Target, a lytic transglycosylase from Erwiniaceae: MTSMKLCALALCFSSFAQADCFNVAGKAFGLSPILLKAIAIKESKLNPTAINQANRNRTEDVCMMQINSVHFSRLSQLGVTRKRLLSEPCVCVSTGAWVLHGLFRQYGRSWDTVGMYNTGPSPARQKLRLRYAREVERIYRVLQQEESDQQQTLVASR

Starting design, an 80-residue minibinder: MKSEREELIEIFEEYMERLRRVYYNSDDDDEFSDLLDEMLRNPEIVEFLSEIFDDVPGISPDEKRQAFILLFLDYLKERQ

Predicted starting complex, target first:
């Protein structure tokens, strides 16, 4: 077997034997890791140091999951500082999962509720919420198909 | 000669190791979450958390769950 195939496969999945942040956070809150990753792709394209300071209500969104600064006071009491969110990707992902879990508990498990991750629950923002939800769902379906293809390849190679 | 604090730390670390084993080895999607729920109901773990978060008024079960995950992530980093 050629070393090129082995190297290419290993490079695609990193040499790091670390926890998958989406898997840990998903298991912790009963959320799909694929859904959390779809949100991270939509929010920041998986950029762990993303910062958005253009919000009109003078808040900012930080890290891969774009955690809004409205949460920072309470999060800091729990040991989650702005610095940790930006420097520890799994802290960011777990915090985003915590936000989404709270929304699901309050408003139910639906794509509309996923849209609330971006816009909140305000009826006035329904069009924006639905657009966001559709974009996340599209990404989710692509990631879901990729996982299915990898599992078919693994089964076929046995 | 172990102090009460040292005993609580040992109990907590035993749970962290069980979470780690379940995380890496279990095919049951619910087993990790079920173990977290067991931890939330364990009086010794609740006592350990109160020592860590005694200045956090009105901490909810979801916030305790987030705190466990943060501690678990720190536990995994120590094992790298």
């Amino acid at each position: 077997m050629t070393s090129m195939k082995l190297c290419a496969l290993a490079l695609c999945f990193s040499s790091f034997a670390q926890a998958d942040c989406f898997n840990v956070a998903g298991k912790a809150f009963g959320l799909s890791p694929i859904l959390l990753k779809a949100i991270a792709i939509k929010e920041s394209k998986l950029n762990p140091t993303a910062i958005n300071q253009a919000n009109r209500n003078r808040t900012e969104d930080v890290c891969m999951m774009q955690i809004n600064s409205v949460h920072f006071s309470r999060l800091s009491q729990l040991g989650v500082t702005r610095k940790r969110l930006l420097s520890e990707p799994c802290v960011c992902v777990s915090t985003g999962a915590w936000v989404l879990h709270g929304l699901f508990r309050q408003y139910g498990r639906s794509w509309d509720t996923v849209g609330m991750y971006n816009t909140g629950p305000s009826p006035a923002r329904q069009k924006l919420r639905l657009r966001y939800a559709r974009e996340v769902e599209r990404i989710y379906r692509v990631l879901q198909q990729e996982e299915s293809d990898q599992q078919q390849t693994l089964v076929a190679s046995r | 000669m172990k102090s009460e604090r040292e005993e609580l730390i040992e109990i907590f670390e035993e749970y962290m190791e069980r979470l780690r084993r379940v995380y890496y080895n279990s095919d049951d999607d619910d087993e990790f979450s079920d173990l977290l729920d067991e931890m939330l109901r364990n009086p010794e773990i609740v006592e350990f958390l109160s020592e860590i978060f005694d200045d956090v008024p009105g901490i909810s079960p979801d916030e305790k769950r987030q705190a466990f995950i943060l501690l678990f992530l720190d536990y995994l980093k120590e094992r790298q």

The site is mostly helical. The target offers a nonpolar stretch at Val24, Ala28 and Phe29, and more nonpolar surface at Leu78, Val80, Val91 and Trp98, with Ser94 and Thr95 alongside. Its charged residues include Lys27, Arg74, Arg84, Glu88 and Arg105. The binder makes most of its contacts through helix 4, with others from helices 1 and 2 and the loop before helix 4.

All structures and binding effects here are computed predictions, not measurements. Each mutant is compared with the working design, the best binder up to that point.

## Mutant 1

For Tyr24Thr + Leu36Met + Gln66Asn + Leu73Ile, the predicted verdict is an equivalent binder. In helix 4, the shorter Asn66 keeps a hydrogen bond to the target's Ser94 but loses the one to Thr95. Met36 gives up the target's Ala28, Ile73 adds a contact with its Val24, and position 24 stays off the interface. Losses and gains may cancel, and the starting design stays.

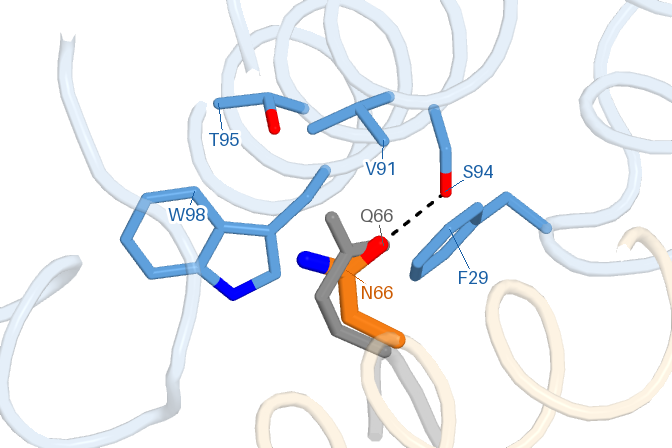
Gln66Asn near the target's Ser94, Thr95 and Trp98, with the old side chain gray, the new one orange and target residues blue. Throughout, dashed lines are the polar contacts of just the one model drawn; the text counts only contacts that most of the models share.

## Mutant 2

With Leu36Phe + Phe53Tyr + Leu73Ile + Gln80Glu, predicted affinity roughly matches the working design. Phe36 only grazes the target's Ala28, Tyr53 rests on its Leu78 as phenylalanine did, and Ile73 again meets its Val24 and Cys90. Glu80 has no lasting partner. These swaps largely preserve the interface chemistry, and none is kept.

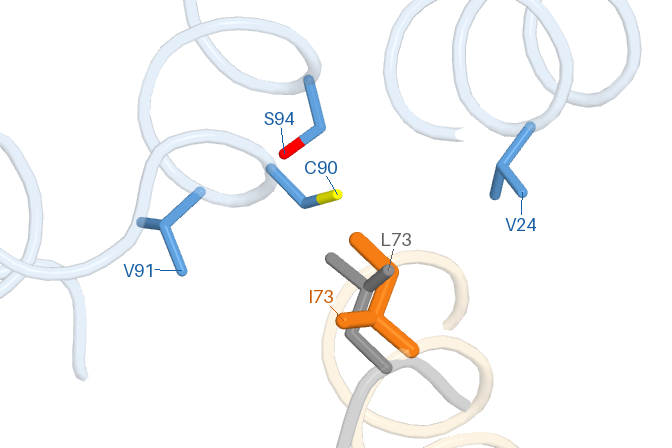
Leu73Ile with the target's Val24, Cys90 and Val91.

## Mutant 3

Gln66Thr sends predicted binding sharply downward. Gln66 lies against the target's Phe29 and Trp98 and hydrogen-bonds to its Ser94 and Thr95; with threonine, the binder cannot be placed reliably. Threonine is short and branches at the beta carbon, next to the backbone, so it probably suits both the pocket and the helix poorly.

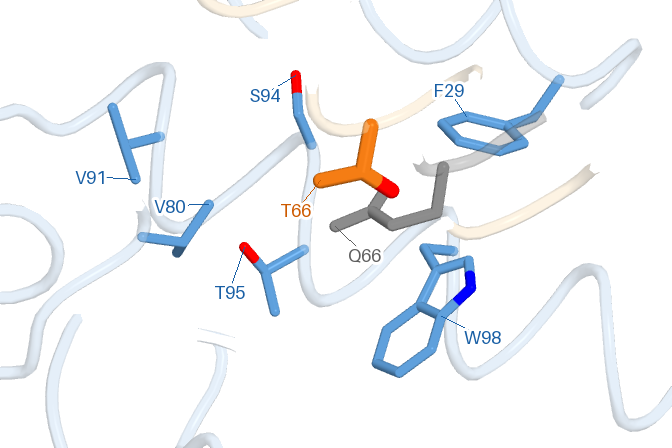
Gln66Thr with the target's Phe29, Ser94, Thr95 and Trp98.

## Mutant 4

What Val46Ile + Phe53Tyr + Glu63Asp does to predicted binding is strengthen it. Asp63 keeps the salt bridge to the target's Arg74 and adds a hydrogen bond to its Trp98. In the loop, Tyr53 now hydrogen-bonds to the backbone of target Leu78, while Ile46 stays clear of the target. The new bonds may explain the gain, but no substitution is isolated. All three enter the working design.

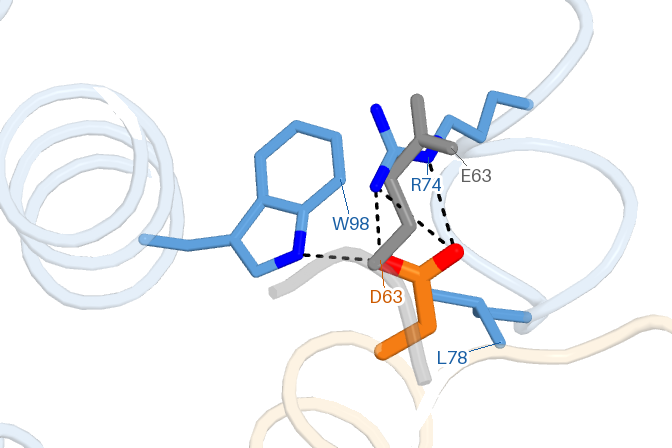
Glu63Asp with the target's Arg74, Leu78 and Trp98.

## Mutant 5

Our model suggests that Glu6Leu + Tyr23Phe + Leu36Ser hinders recognition of the target. Without a hydroxyl, Phe23 cannot hydrogen-bond to the backbone of target Asp20, though its ring stays in place. Small, polar Ser36 loses the target's Ala28, and position 6 makes no contact either way. Either loss could matter, and the mutant is dropped.

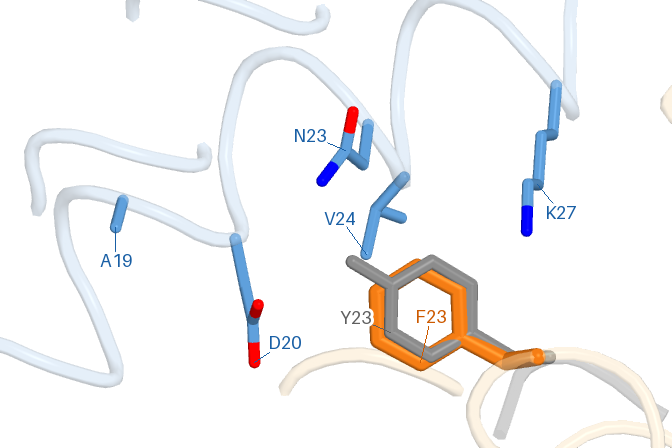
Tyr23Phe with the target's Asp20, Asn23, Val24 and Lys27.

## Mutant 6

Gln66Leu gives a better binder in the prediction. Leucine gives up the hydrogen bonds to the target's Ser94 and Thr95 and settles against its Phe29, Ser94 and Trp98. A pocket with aromatic walls apparently rewards nonpolar bulk more than an amide, which must shed water to enter. The binder's Asp29 also gains a salt bridge to target Lys27. Leu66 is carried forward.

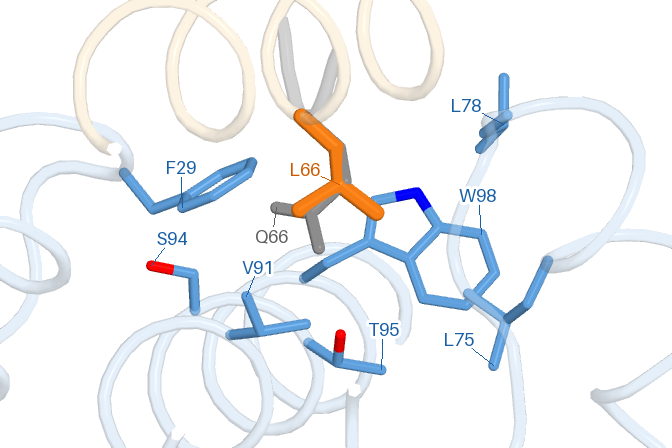
Gln66Leu among the target's Phe29, Ser94 and Trp98.

## Mutant 7

For Leu36Gly, the predicted verdict is a severely impaired binder. The contact with the target's Ala28 disappears, and the binder's Leu66 comes away from target Phe29. Met36 lost Ala28 without an overall penalty, so that contact is unlikely to be the whole story. Glycine may loosen helix 2 and leave a gap in the binder's own core.

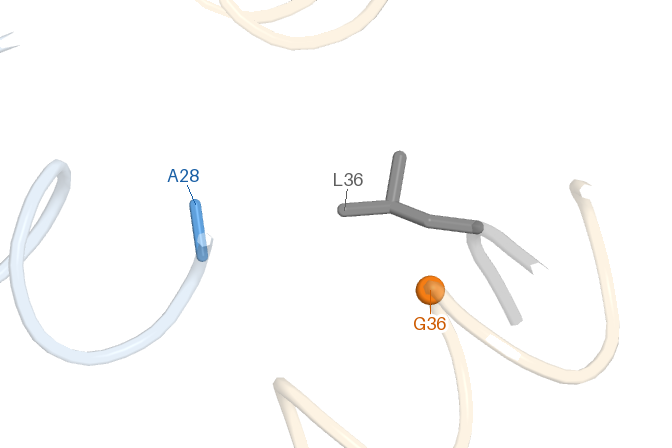
Leu36Gly opposite the target's Ala28.

## Mutant 8

With Phe32Met + Leu36Ala + Leu70Arg, predicted affinity falls below the working design's. Met32 preserves the contacts with the target's Lys27 and Ala28, but Ala36 no longer reaches Ala28. Arg70 leaves the target's Val91 and brings a positive charge close to its Arg84. Both repulsion and lost bulk are plausible causes.

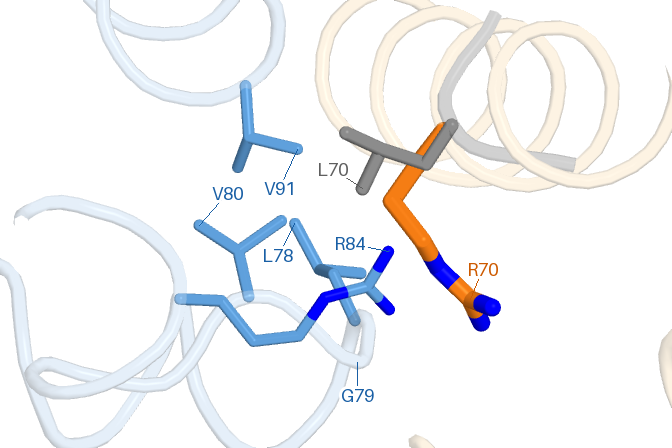
Leu70Arg with the target's Val80, Arg84 and Val91.

## Mutant 9

Leu66Val moves predicted binding steeply downward. Valine still touches the target's Phe29 and Trp98 but loses Ser94, and the binder's Tyr53 loses its backbone hydrogen bond. Being nonpolar is evidently not enough. Valine shares threonine's short, beta-branched shape, whereas leucine and the tolerated asparagine branch one carbon further out.

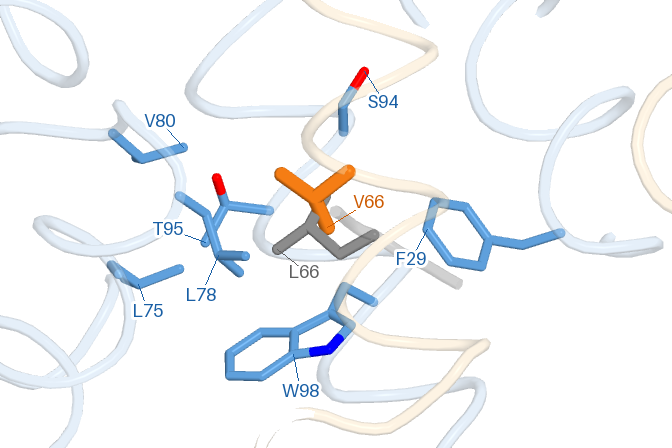
Leu66Val with the target's Phe29, Ser94 and Trp98.

## Mutant 10

Ile59Val + Asp62Leu + Leu70Ile + Lys77Ala leaves predicted binding about as it is. Leu62 trades a salt bridge with target Arg105 and a hydrogen bond to His101 for packing against the target's Phe29, Trp98 and His101. Ala77 gives up the bridge to target Glu88, Val59 only brushes target Leu78, and Ile70 keeps leucine's partners. The bridges may be worth little, or new packing may offset them. Nothing is kept.

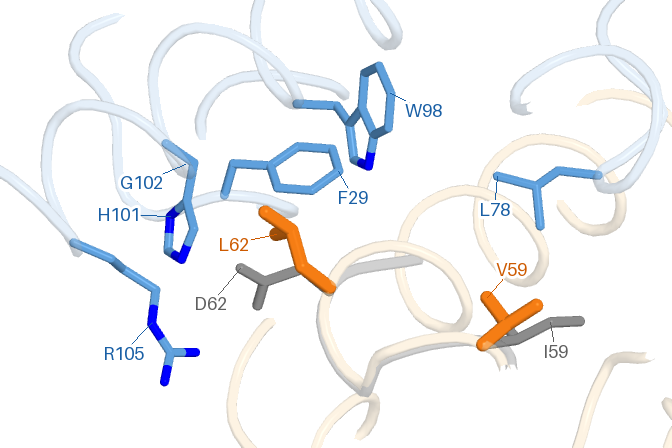
Asp62Leu and Ile59Val with the target's Phe29, Leu78, Trp98, His101 and Arg105.

## Mutant 11

Our model suggests that Ile59Trp enhances recognition of the target. This loop position lies against the target's Leu78 both before and after, while the binder's Tyr53 loses its hydrogen bond and picks up target Gly79. The contacts alone do not explain the gain, though the broad indole ring may cover more nonpolar surface. Trp59 joins the working design.

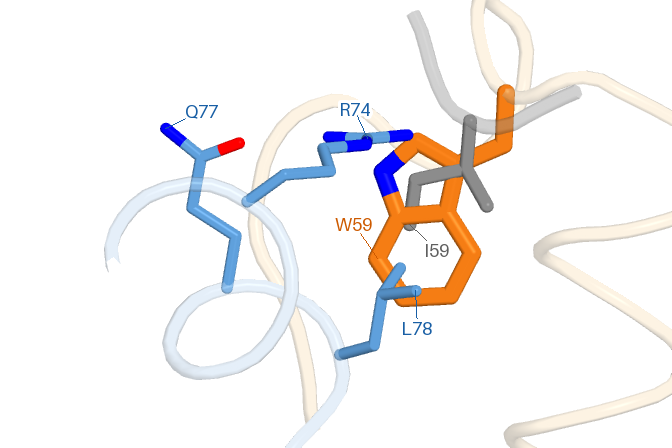
Ile59Trp near the target's Arg74, Gln77 and Leu78, with the old binder laid onto the new pose.

## Mutant 12

Tyr23Met brings no appreciable change in predicted binding. Methionine lies along the target's Asn23, Val24 and Lys27 as tyrosine did, without the hydrogen bond to its Asp20 backbone. The binder's neighboring Tyr24 bonds to Asp20 instead, perhaps compensating. Neither ring nor hydroxyl seems essential at position 23, but the working design retains tyrosine.

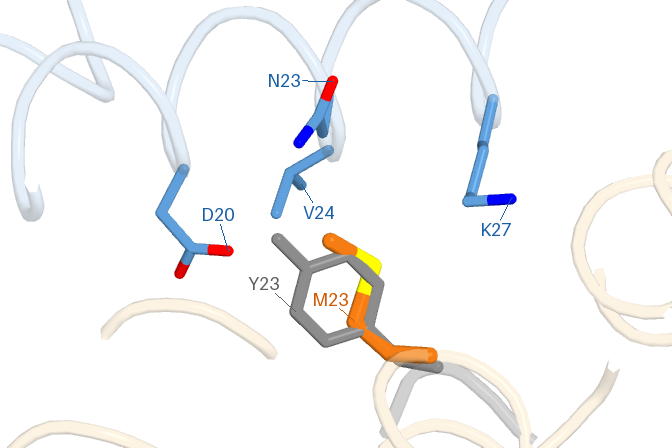
Tyr23Met with the target's Asp20, Asn23, Val24 and Lys27.

## Mutant 13

For Gln80Leu, the predicted verdict is an equivalent binder. The binder's last residue has no persistent contact with the target in either form, so the added nonpolar surface presumably has nothing to bury against. Gln80 stays.

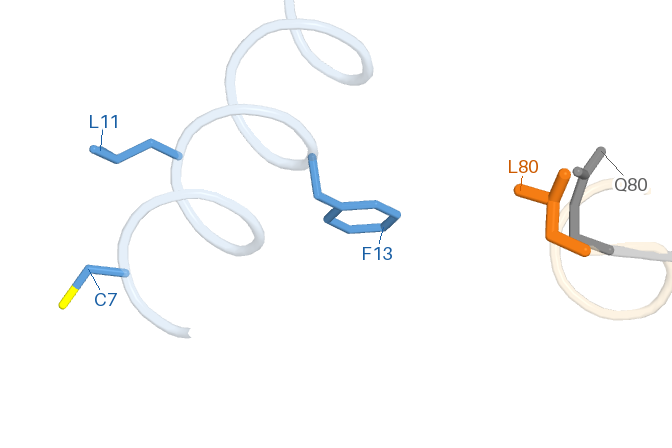
Gln80Leu shown with the target's Cys7, Leu11 and Phe13.

## Mutant 14

With Arg20Lys + Asp62Lys + Leu66Arg, predicted affinity drops far below the working design's. No dependable pose emerges, so any reason must be inferred from the old contacts. Lys62 would face the target's Arg105 with a like charge, and Arg66 would bury a charge between its Phe29 and Trp98. Position 20 had no contact to lose.

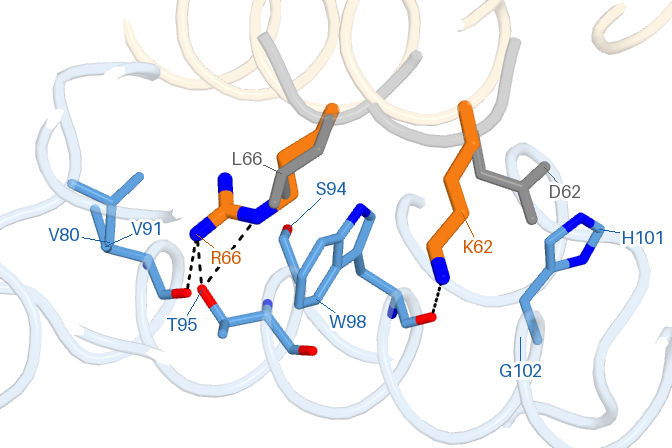
Leu66Arg and Asp62Lys with the target's Ser94, Trp98 and His101.

## Mutant 15

Tyr23Phe + Asp63Ile + Asp74Ala moves predicted binding neither up nor down to any real extent. Ile63 replaces polar bonds with packing against the target's Arg74, Leu78 and Trp98. Ala74 removes both an attraction to target Arg84 and a repulsion from target Glu88, which may cancel. Phe23 again loses its hydrogen bond, with no net cost, pointing suspicion toward Ser36 in mutant 5. None is adopted.

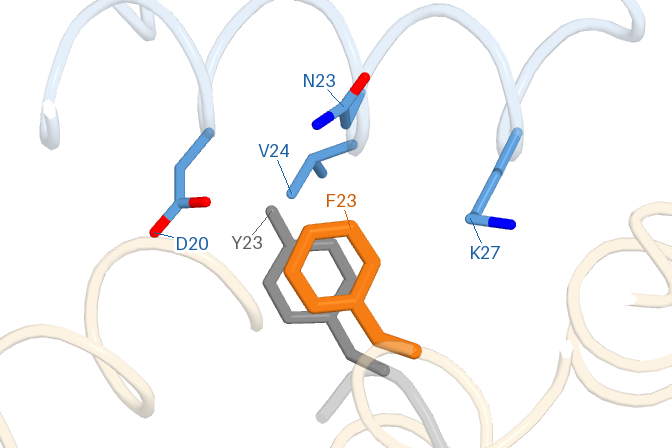
Tyr23Phe beside the target's Asp20, Asn23, Val24 and Lys27.

## Mutant 16

What Arg20Lys + Tyr23Trp + Leu66Tyr does to predicted binding is weaken it. Tyr66 extends to the target's Leu75 and Leu78 and hydrogen-bonds to its Thr95. Trp23 keeps its packing but loses the bond to target Asp20, and Lys20 stays off the interface. More contacts need not mean a better fit: Tyr66 may crowd the pocket, though Trp23 could also be responsible.

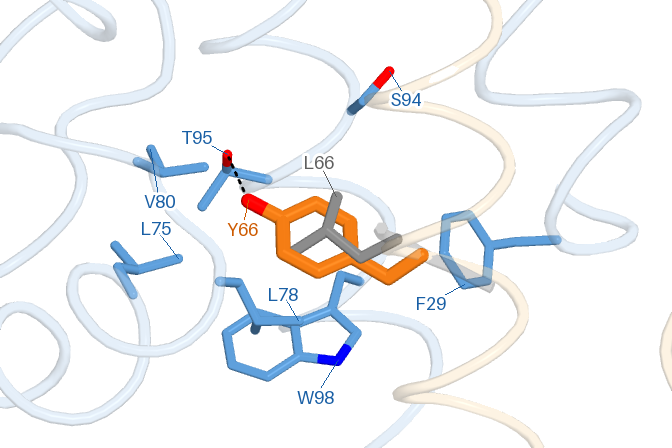
Leu66Tyr among the target's Phe29, Leu75, Leu78, Thr95 and Trp98.

## Mutant 17

Our model suggests that Arg20Met has little effect on recognition of the target. Neither side chain at this helix 1 position holds a contact with it, so the charge appears unimportant. Arg20 stays.

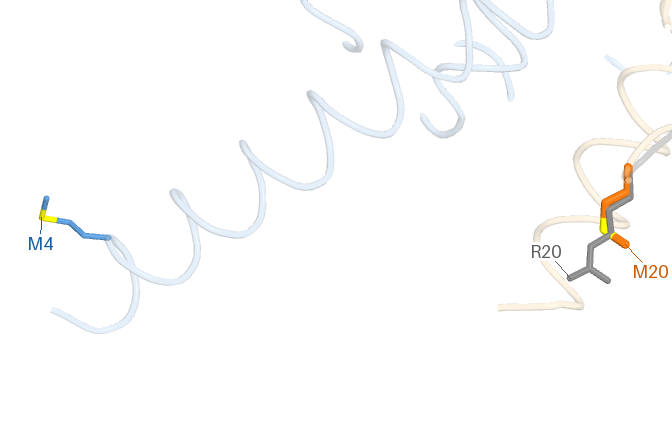
Arg20Met shown with the target's Met4.

## Mutant 18

Asp29Pro + Glu51Asp + Ile69Leu + Leu70Ile yields a better binder in the prediction. In helix 4, Leu69 keeps the target's Ala28 and adds its Ser94, while Ile70 remains on its Val80 and Val91. Pro29 gives up the salt bridge to target Lys27 but may stiffen its loop, and Asp51 makes no contact. Closer packing is a plausible explanation, though credit cannot be divided. All four are carried forward.

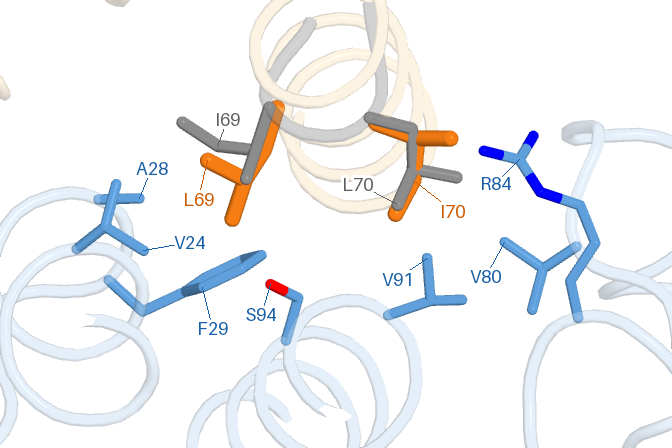
Leu70Ile and Ile69Leu with the target's Ala28, Val80, Val91 and Ser94.

## Mutant 19

For Asp62Gln, the predicted verdict is an equivalent binder. Glutamine loses the hydrogen bond to target His101 and the salt bridge to target Arg105, and leans on the target's Trp98 instead. As with Leu62, a neutral residue that finds some packing seems able to replace the acid. Asp62 is retained.

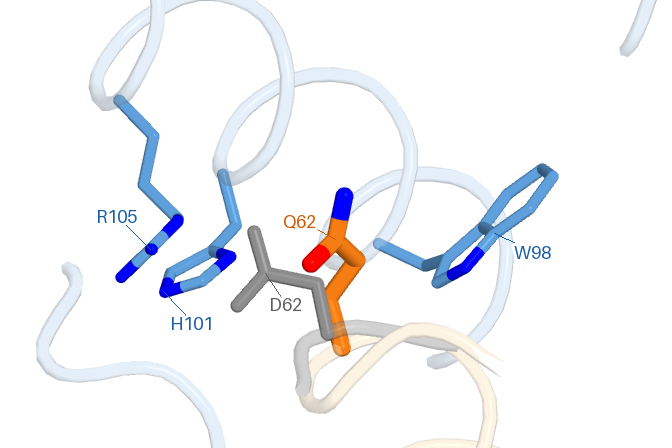
Asp62Gln with the target's Trp98, His101 and Arg105.

## The final design

The best design overall is mutant 18, predicted to bind far better than the start and with a confidently modelled interface. It carries Asp29Pro + Val46Ile + Glu51Asp + Phe53Tyr + Ile59Trp + Glu63Asp + Gln66Leu + Ile69Leu + Leu70Ile.

Final sequence: MKSEREELIEIFEEYMERLRRVYYNSDDPDEFSDLLDEMLRNPEIIEFLSDIYDDVPGWSPDDKRLAFLILFLDYLKERQ

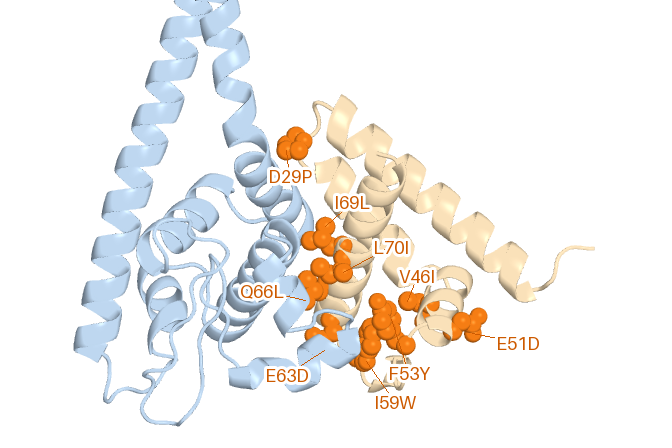
The whole final complex, with the target pale blue, the binder pale orange and side chains that differ from the start as orange spheres.

## What this target wants

The predictions favor a well-fitted nonpolar face on helix 4, centered on leucine at binder position 66 against the target's Phe29, Ser94 and Trp98. Short, beta-branched threonine and valine fare very badly there, and mutants carrying arginine or tyrosine also lose ground. Alongside it, the favored design sets Leu69 against the target's Ala28 and Ser94, and Ile70 against its Val80 and Val91.

In the loop, the predictions favor tryptophan at binder position 59, which shares the target's Leu78 with Tyr53. Binder position 36 appears to need a large nonpolar side chain: leucine, methionine and phenylalanine are tolerated, while every mutant with glycine, alanine or serine is predicted to bind worse. Position 23 accepts tyrosine, phenylalanine or methionine along the target's Val24 and Lys27.

The binder's salt bridges at positions 62, 63, 74 and 77 look replaceable, although mostly tested in combination. The predictions argue against positive charge at 62 or 70, near the target's Arg105 and Arg84, with the same caveat. Substitutions at binder positions 20 and 80, which have no steady partner, offer no predicted gain.